# Reshaping a nanobody interface with an AlpA family regulator

The starting design is a nanobody modelled against a bacterial AlpA family phage regulatory protein.

Target sequence: MNETLVTNQLSGFLRLEQVLQLIPVSKATWWNGCRSGQFPKPYKLAPRVTAWKANDIRQWIERFDSTYPATEI

Starting nanobody: QVQLQESGGGLVQAGGSLRLSCAASGRTSSLFAVGWYRQAPGKEREFVATIIRGRLPFYADSVKGRFTISRDNAKNTVYLQMNSLKPEDTAVYYCAADRVTISRSDDTLSATRYWGQGTQVTVSS

A model of the two together, with the target as the first chain:
Amino acid sequence: MNETLVTNQLSGFLRLEQVLQLIPVSKATWWNGCRSGQFPKPYKLAPRVTAWKANDIRQWIERFDSTYPATEI
Amino acid sequence: QVQLQESGGGLVQAGGSLRLSCAASGRTSSLFAVGWYRQAPGKEREFVATIIRGRLPFYADSVKGRFTISRDNAKNTVYLQMNSLKPEDTAVYYCAADRVTISRSDDTLSATRYWGQGTQVTVSS
């Protein structure tokens, strides 16, 4: 059994790999959800740099904490 | 400290069905997601399905329409119902659980992943 820990700062931006460590879906699933509006929208920080605001990811996660208490899983 | 126990694997003919179970124990309050991954011999482990907060399912394209992930709130158990099985579904299936922690005092987001030991699914042609 492996246990891994990844920590990111709330200020700033997260690249795709960092986001998927927090929200554990496939790359394809993540992009599909971004297109449908289910996941937070990305930002182009430069021509080849796409990222997500860390605070948007936090708020997305926190909606589940307040709406779906952890004891339900 | 979360322990995951998979069950329900086995040998089945193509077109058949199996239901996998992942029972979680230990500190299971605050688990963000519980899901399934699989690894065939010689291949990388790949995402199959996950259920976020016991309510939002997500699926890999290769299994949509055939597999259904669900959760039994009373038992801390997540299920993967696998229908219309194909030989290419043959793999070791692993349960994984993810805890996400938000620390406002440290201004951080953290994720911890726990893995089960895996259960073999073999689909004969």

Residues are numbered sequentially along each chain, not by an antibody scheme. All structures and changes in binding are computed, and none is confirmed by experiment.

The binder's CDR3 runs along the target's N-terminal strand, with Asp107, Leu109, Ala111 and Arg113 making backbone hydrogen bonds to target Leu10, Asn8, Val6 and Thr4. Binder Phe32 in CDR1 and Ile52 in CDR2 cover a hydrophobic target patch that includes Ile23, Pro24, Trp60, Ile61 and Phe64. This design is the first reference, and each new design is built on the current reference and compared with it.

## I102N

Q: What happens when a CDR3 isoleucine becomes a polar asparagine?

A: I102N is predicted to be neutral and is not kept. Ile102 rests against target Arg58 and Glu62, whereas asparagine stays against Arg58 and hydrogen-bonds to Glu62. This charged surface seems to accept either chemistry.

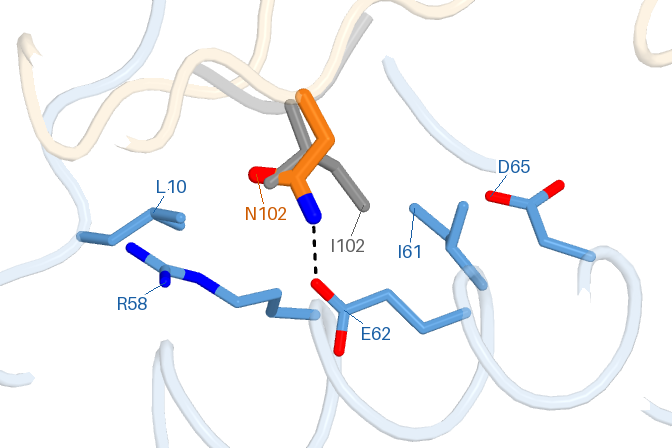
I102N near target Arg58 and Glu62, with the old side chain gray, the new one orange and target residues blue. Here and below, any dashes link polar atoms that lie close in one sampled model; some don't hold up in repeat predictions, and the text doesn't count them.

## S30Y, F32Y, Y59R, R113G

Q: How do two CDR1 tyrosines fare with a CDR2 arginine and a CDR3 glycine?

A: The set is predicted to be strongly deleterious. It alters Phe32 on the hydrophobic patch, along with Tyr59 and Arg113, whose backbones bond to target Thr29 and Thr4. No reliable pose emerges to show which change matters.

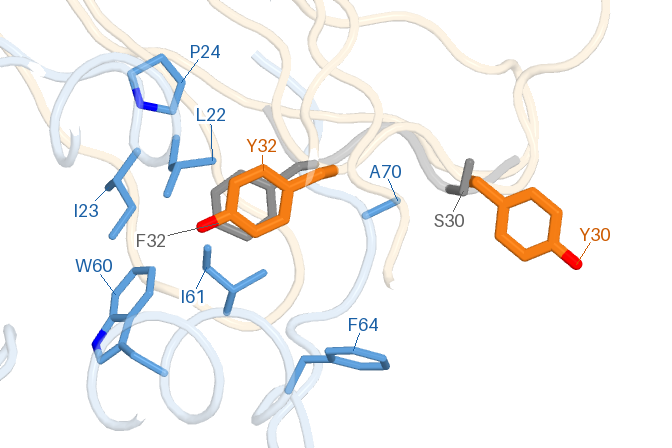
F32Y and S30Y, with target Ile23, Pro24, Trp60 and Ile61.

## S30W, I52V, R53H, T112K

Q: What follows from these replacements across all three loops?

A: The design is far inferior by the score. Valine shortens a side chain touching target Trp60 and Phe64, and histidine may forfeit Arg53's salt bridge to target Asp65. Binder Ser30 and Thr112 have little contact to lose. The new arrangement is uncertain.

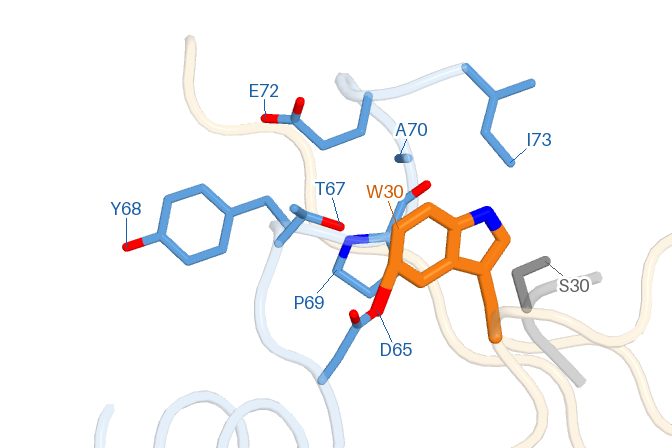
S30W, with target Tyr68, Pro69 and Ala70.

## R55L

Q: Can leucine stand in for this CDR2 arginine?

A: R55L is predicted to destabilize the complex. Arg55 lies against target Tyr68 and forms a salt bridge with Glu72. Leucine cannot pair charges, but without a dependable pose the cause remains open.

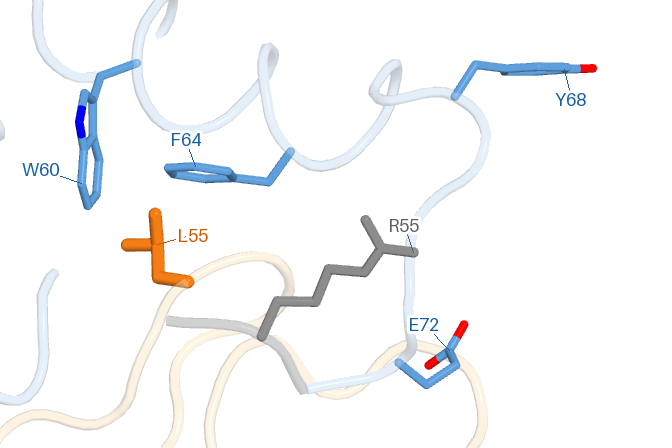
R55L, with target Trp60, Phe64, Tyr68 and Glu72.

## F32G, I51T, D98L, L109V

Q: What if three hydrophobic side chains shrink while an aspartate becomes leucine?

A: A large destabilization is predicted. Glycine removes Phe32's ring from the hydrophobic patch, and valine shortens Leu109, which nestles among target Leu10, Leu22, Ile57 and Arg58. Lost packing is plausible, though the design cannot be placed reliably.

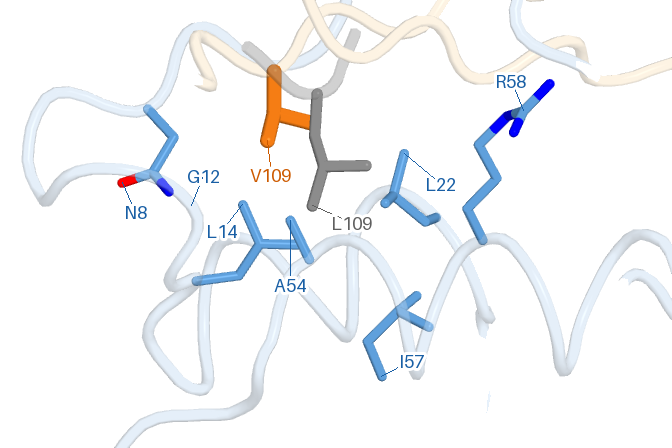
L109V, with target Leu22, Ile57 and Arg58.

## I52V, R53F, T108Q, R113D

Q: How does this combination, which removes two arginines, compare?

A: By the score it is much inferior. Phenylalanine cannot reproduce Arg53's salt bridge to target Asp65, while binder positions 52, 108 and 113 normally meet target Trp60, Thr7 and Thr4. With the new geometry unresolved, no single replacement takes the blame.

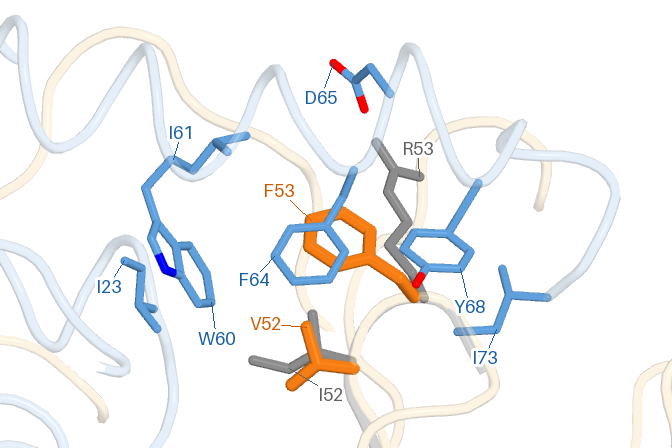
R53F and I52V overlaid on the reference pose, with target Trp60, Phe64 and Asp65.

## R55V, A111R

Q: What results when CDR2 loses an arginine and CDR3 gains one?

A: The pair is predicted to be deleterious. Arg55 faces target Glu72, and the small Ala111 sits against target Leu22. A long, charged side chain might crowd that second site, but no trustworthy pose confirms this.

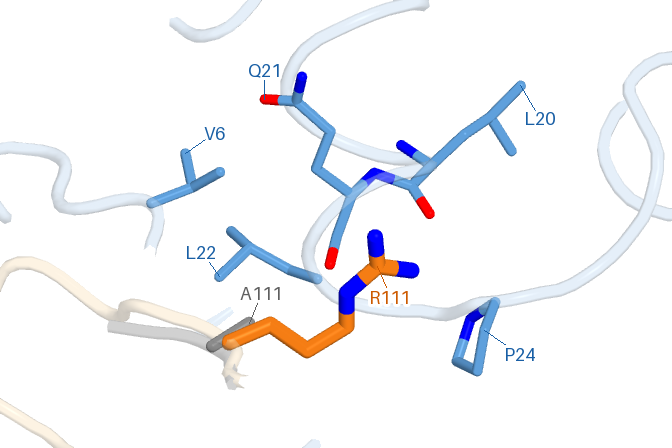
A111R overlaid on the reference pose, with target Val6 and Leu22.

## F32Y, R53Q

Q: What comes of adding a hydroxyl in CDR1 and removing a charge in CDR2?

A: The predicted effect is neutral, so the reference stays. Tyr32 retains only target Ile61 from the old ring's partners. Gln53 keeps target Phe64 but loses the Asp65 salt bridge. New contacts between binder Arg55 and target Trp60 may compensate.

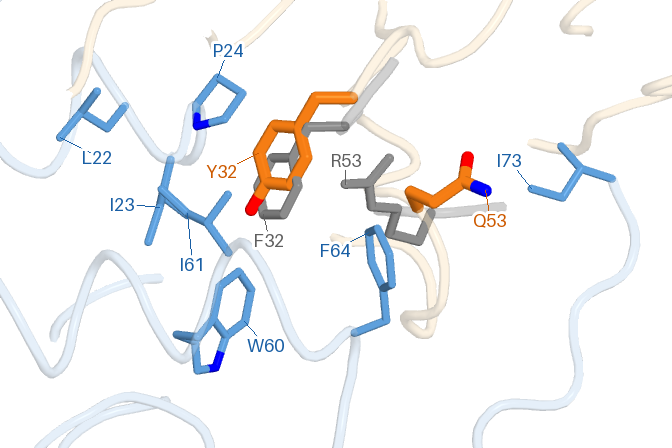
F32Y and R53Q, with target Trp60, Ile61 and Phe64.

## D107G, L109I, T112I, R113D

Q: How does the end of CDR3 respond to four replacements at once?

A: They are predicted to destabilize the complex greatly. In the reference, positions 107, 109 and 113 bond to the target backbone, while Thr112 only grazes the target. The pairing may be disturbed, although the new contacts cannot be assigned.

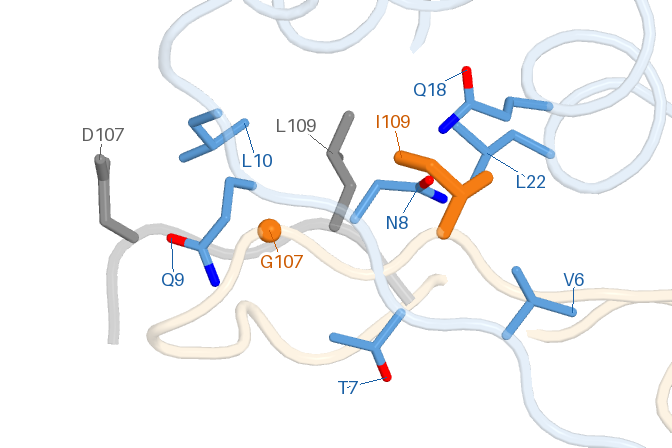
L109I and D107G overlaid on the reference pose, with target Asn8, Leu10 and Leu22.

## F32I, L56I

Q: Does isoleucine suit these CDR1 and CDR2 positions?

A: This design is inferior by the score. Phe32 spans target Ile23, Pro24, Trp60 and Ile61, and Leu56 touches target Phe64. Both stay hydrophobic, suggesting that shape matters, but the modelled placement is too uncertain to show how.

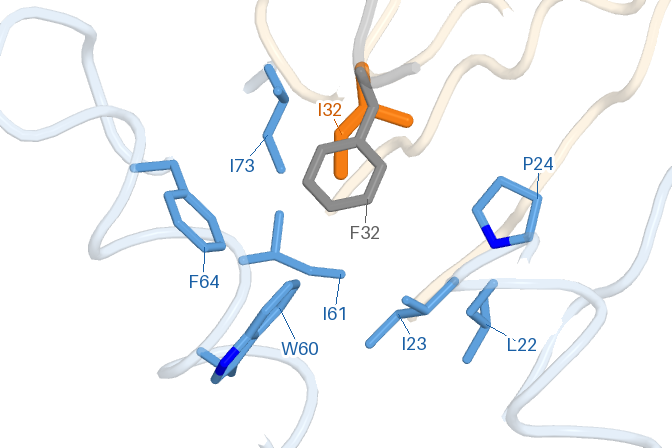
F32I, with target Ile23, Pro24, Trp60 and Ile61.

## R55K

Q: What does exchanging one positive CDR2 side chain for another do?

A: R55K scores about level with the reference and is not adopted. Lysine gives up arginine's contacts with target Tyr68 and Glu72 and finds no steady partner, so those contacts appear dispensable.

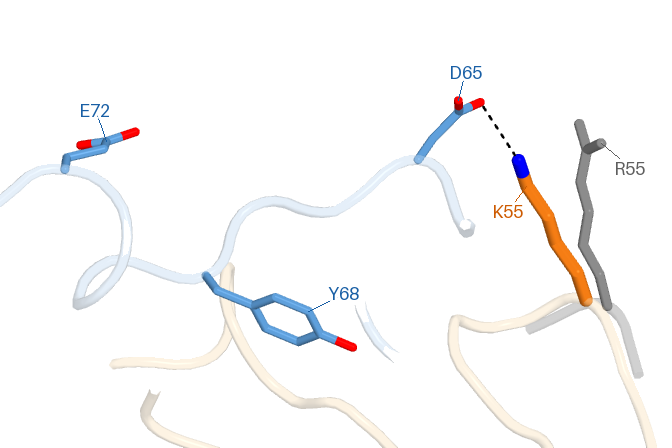
R55K, with target Asp65, Tyr68 and Glu72.

## A33G, R53L

Q: How does a CDR1 glycine combine with a CDR2 leucine?

A: The prediction is strongly deleterious. Glycine removes the methyl group touching target Pro24 and may loosen the loop, while leucine cannot form a salt bridge with target Asp65. The Gln53 design tolerates losing that bridge, so this loss alone seems insufficient. No clear pose settles the matter.

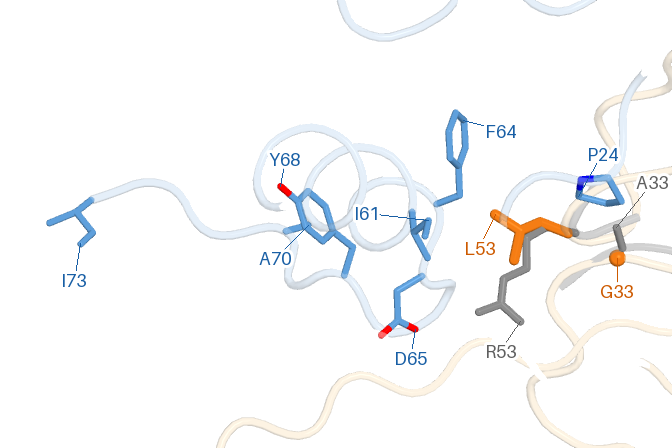
R53L and A33G, with target Pro24, Phe64 and Asp65.

## L109I

Q: What happens when only the branch point of this CDR3 side chain moves?

A: L109I is predicted to be beneficial, and the design becomes the reference. Isoleucine keeps the backbone bond to target Asn8 and the packing against Leu10, Leu22 and Arg58, but no longer reaches Ile57. The contacts do not explain the gain, though isoleucine's preference for extended strands might.

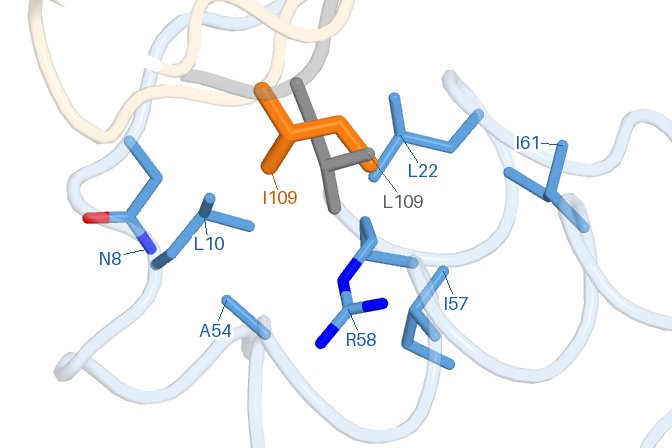
L109I, with target Asn8, Leu10, Leu22 and Arg58.

## S110D, A111L

Q: Can the next two CDR3 positions take aspartate and leucine?

A: The result is far inferior by the score. Ser110 lies against target Thr7, and Ala111 bonds to the target strand while touching Leu22. The new pose is unclear, but crowding at position 111 would also fit the design containing A111R.

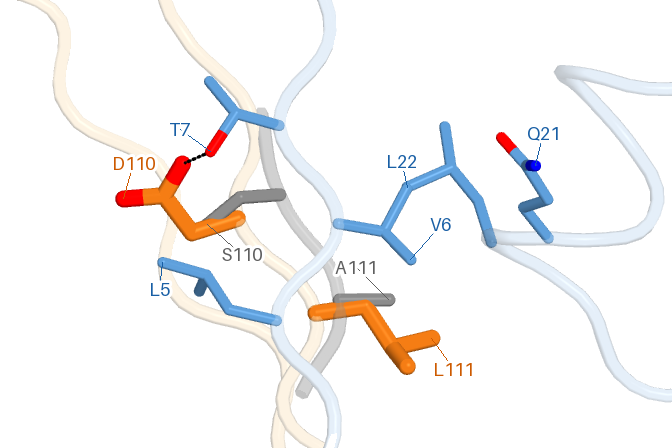
A111L and S110D, with target Val6, Thr7 and Leu22.

## D107G

Q: What does a flexible glycine do at this CDR3 position?

A: D107G is predicted to be neutral and is not carried forward. Asp107's backbone bond and packing with target Leu10 disappear, and glycine merely brushes Arg58. Hydrogen bonds gained from binder Tyr37 to target Pro24 and binder Asp61 to target Asn32 may offset the loss.

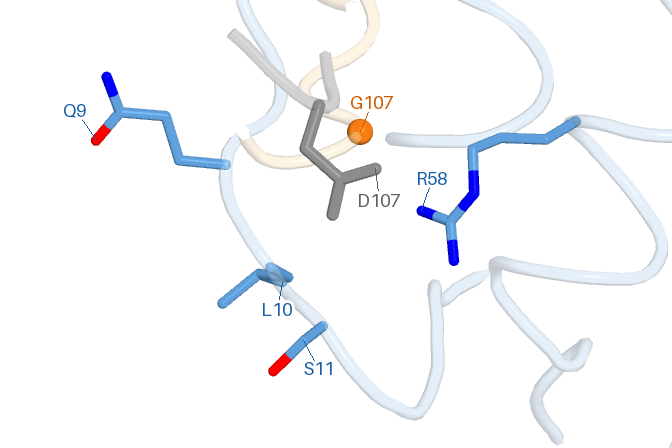
D107G, with target Leu10 and Arg58.

## R55L, F58D

Q: What if CDR2 trades an arginine for leucine and a phenylalanine for aspartate?

A: Together they are predicted to stabilize the complex, and both join the reference. Arg55, which bonds to the backbone of target Pro69 in the Ile109 design, gives way to a leucine lying against target Phe39, Trp60 and Phe64. Phe58 touches target Val25, Thr29 and Phe39, whereas Asp58 hydrogen-bonds to Ser26 and Thr29. Binder Ile52 also gains target Ile23 and Pro24.

The loop apparently resettles, matching leucine to aromatic rings and aspartate to hydroxyl groups. Since R55L alone is predicted to destabilize the starting complex, its effect probably depends on its surroundings.

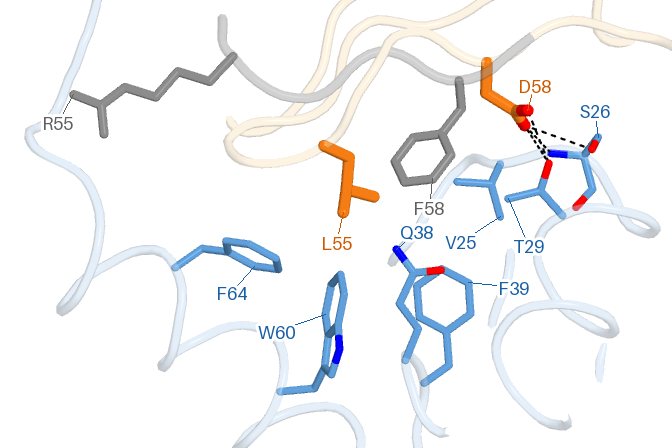
F58D and R55L, with target Ser26, Thr29, Phe39 and Trp60.

## D98V, V100I, R104Y, R113A

Q: How does CDR3 fare with three fewer charges and a larger residue at position 100?

A: This design is superior by the score and becomes the reference. Arg104 pairs with target Glu62 but sits near the like-charged Arg58. Tyr104 hydrogen-bonds to both and leans on Arg58, plausibly relieving repulsion. Ile100 keeps valine's contact with target Ile61 and adds Leu22. Position 98 remains peripheral, and Ala113 preserves the backbone bond to target Thr4. No replacement can be credited individually.

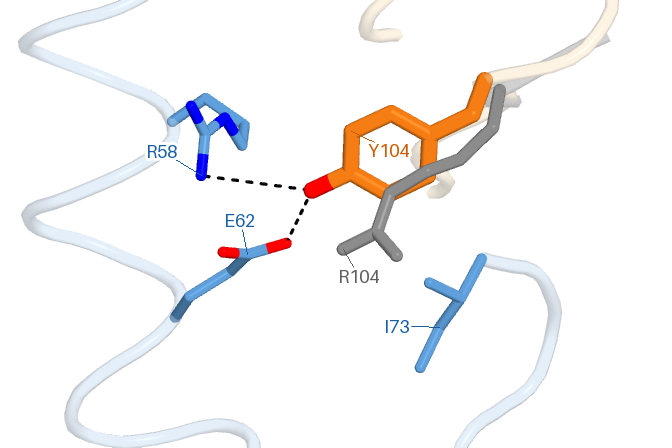
R104Y, with target Arg58, Glu62 and Ile73.

## D107G

Q: What does the same glycine replacement do in the current reference?

A: Here it is predicted to be strongly deleterious and is discarded. Again the backbone bond to target Leu10 vanishes, leaving a faint contact with Arg58. Binder Val34 gains target Ile73, but the hydrogen bonds gained earlier are not gained here, which may explain the difference.

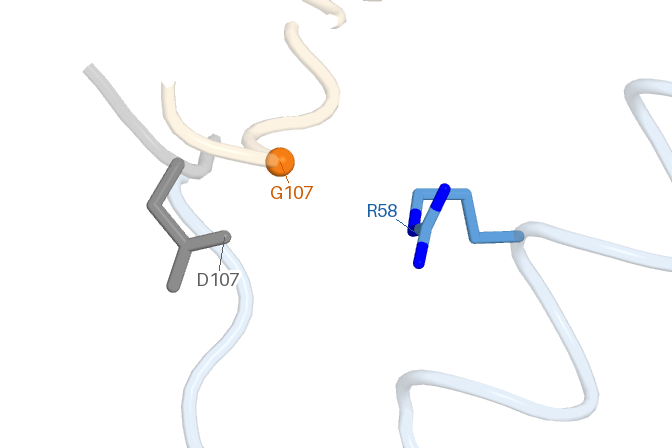
D107G beside target Arg58, with the reference binder overlaid on the new pose.

## The resulting design

The best design carries R55L, F58D, D98V, V100I, R104Y, L109I and R113A. It is far superior to the start by the score, and its interface is modelled with confidence.

Final nanobody: QVQLQESGGGLVQAGGSLRLSCAASGRTSSLFAVGWYRQAPGKEREFVATIIRGLLPDYADSVKGRFTISRDNAKNTVYLQMNSLKPEDTAVYYCAAVRITISYSDDTISATAYWGQGTQVTVSS

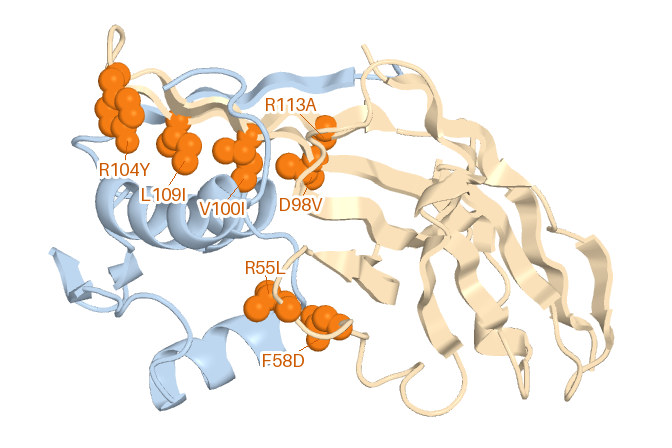
The whole final complex, with the target pale blue, the binder pale orange and replaced side chains as orange spheres.

## What this target wants

The predictions favor a CDR3 that pairs with the target's N-terminal strand through the backbones of positions 107, 109, 111 and 113. Isoleucine suits position 109, and alanine serves at 111 and 113.

They also favor covering the target's hydrophobic surface with binder Phe32, Ala33, Ile52, Leu55 and Ile100. Polar sites take hydrogen-bonding partners: binder Asp58 for target Ser26 and Thr29, and binder Tyr104 for target Arg58 and Glu62. Support for the replacements at 55, 58, 100 and 104 comes only from combinations.

The predictions argue against glycine at binder position 107 in the final setting and, less directly, against bulk at 111 or smaller side chains at 32, 33 and 52. A replacement predicted to be harmless in one design needs checking again once its neighbors change.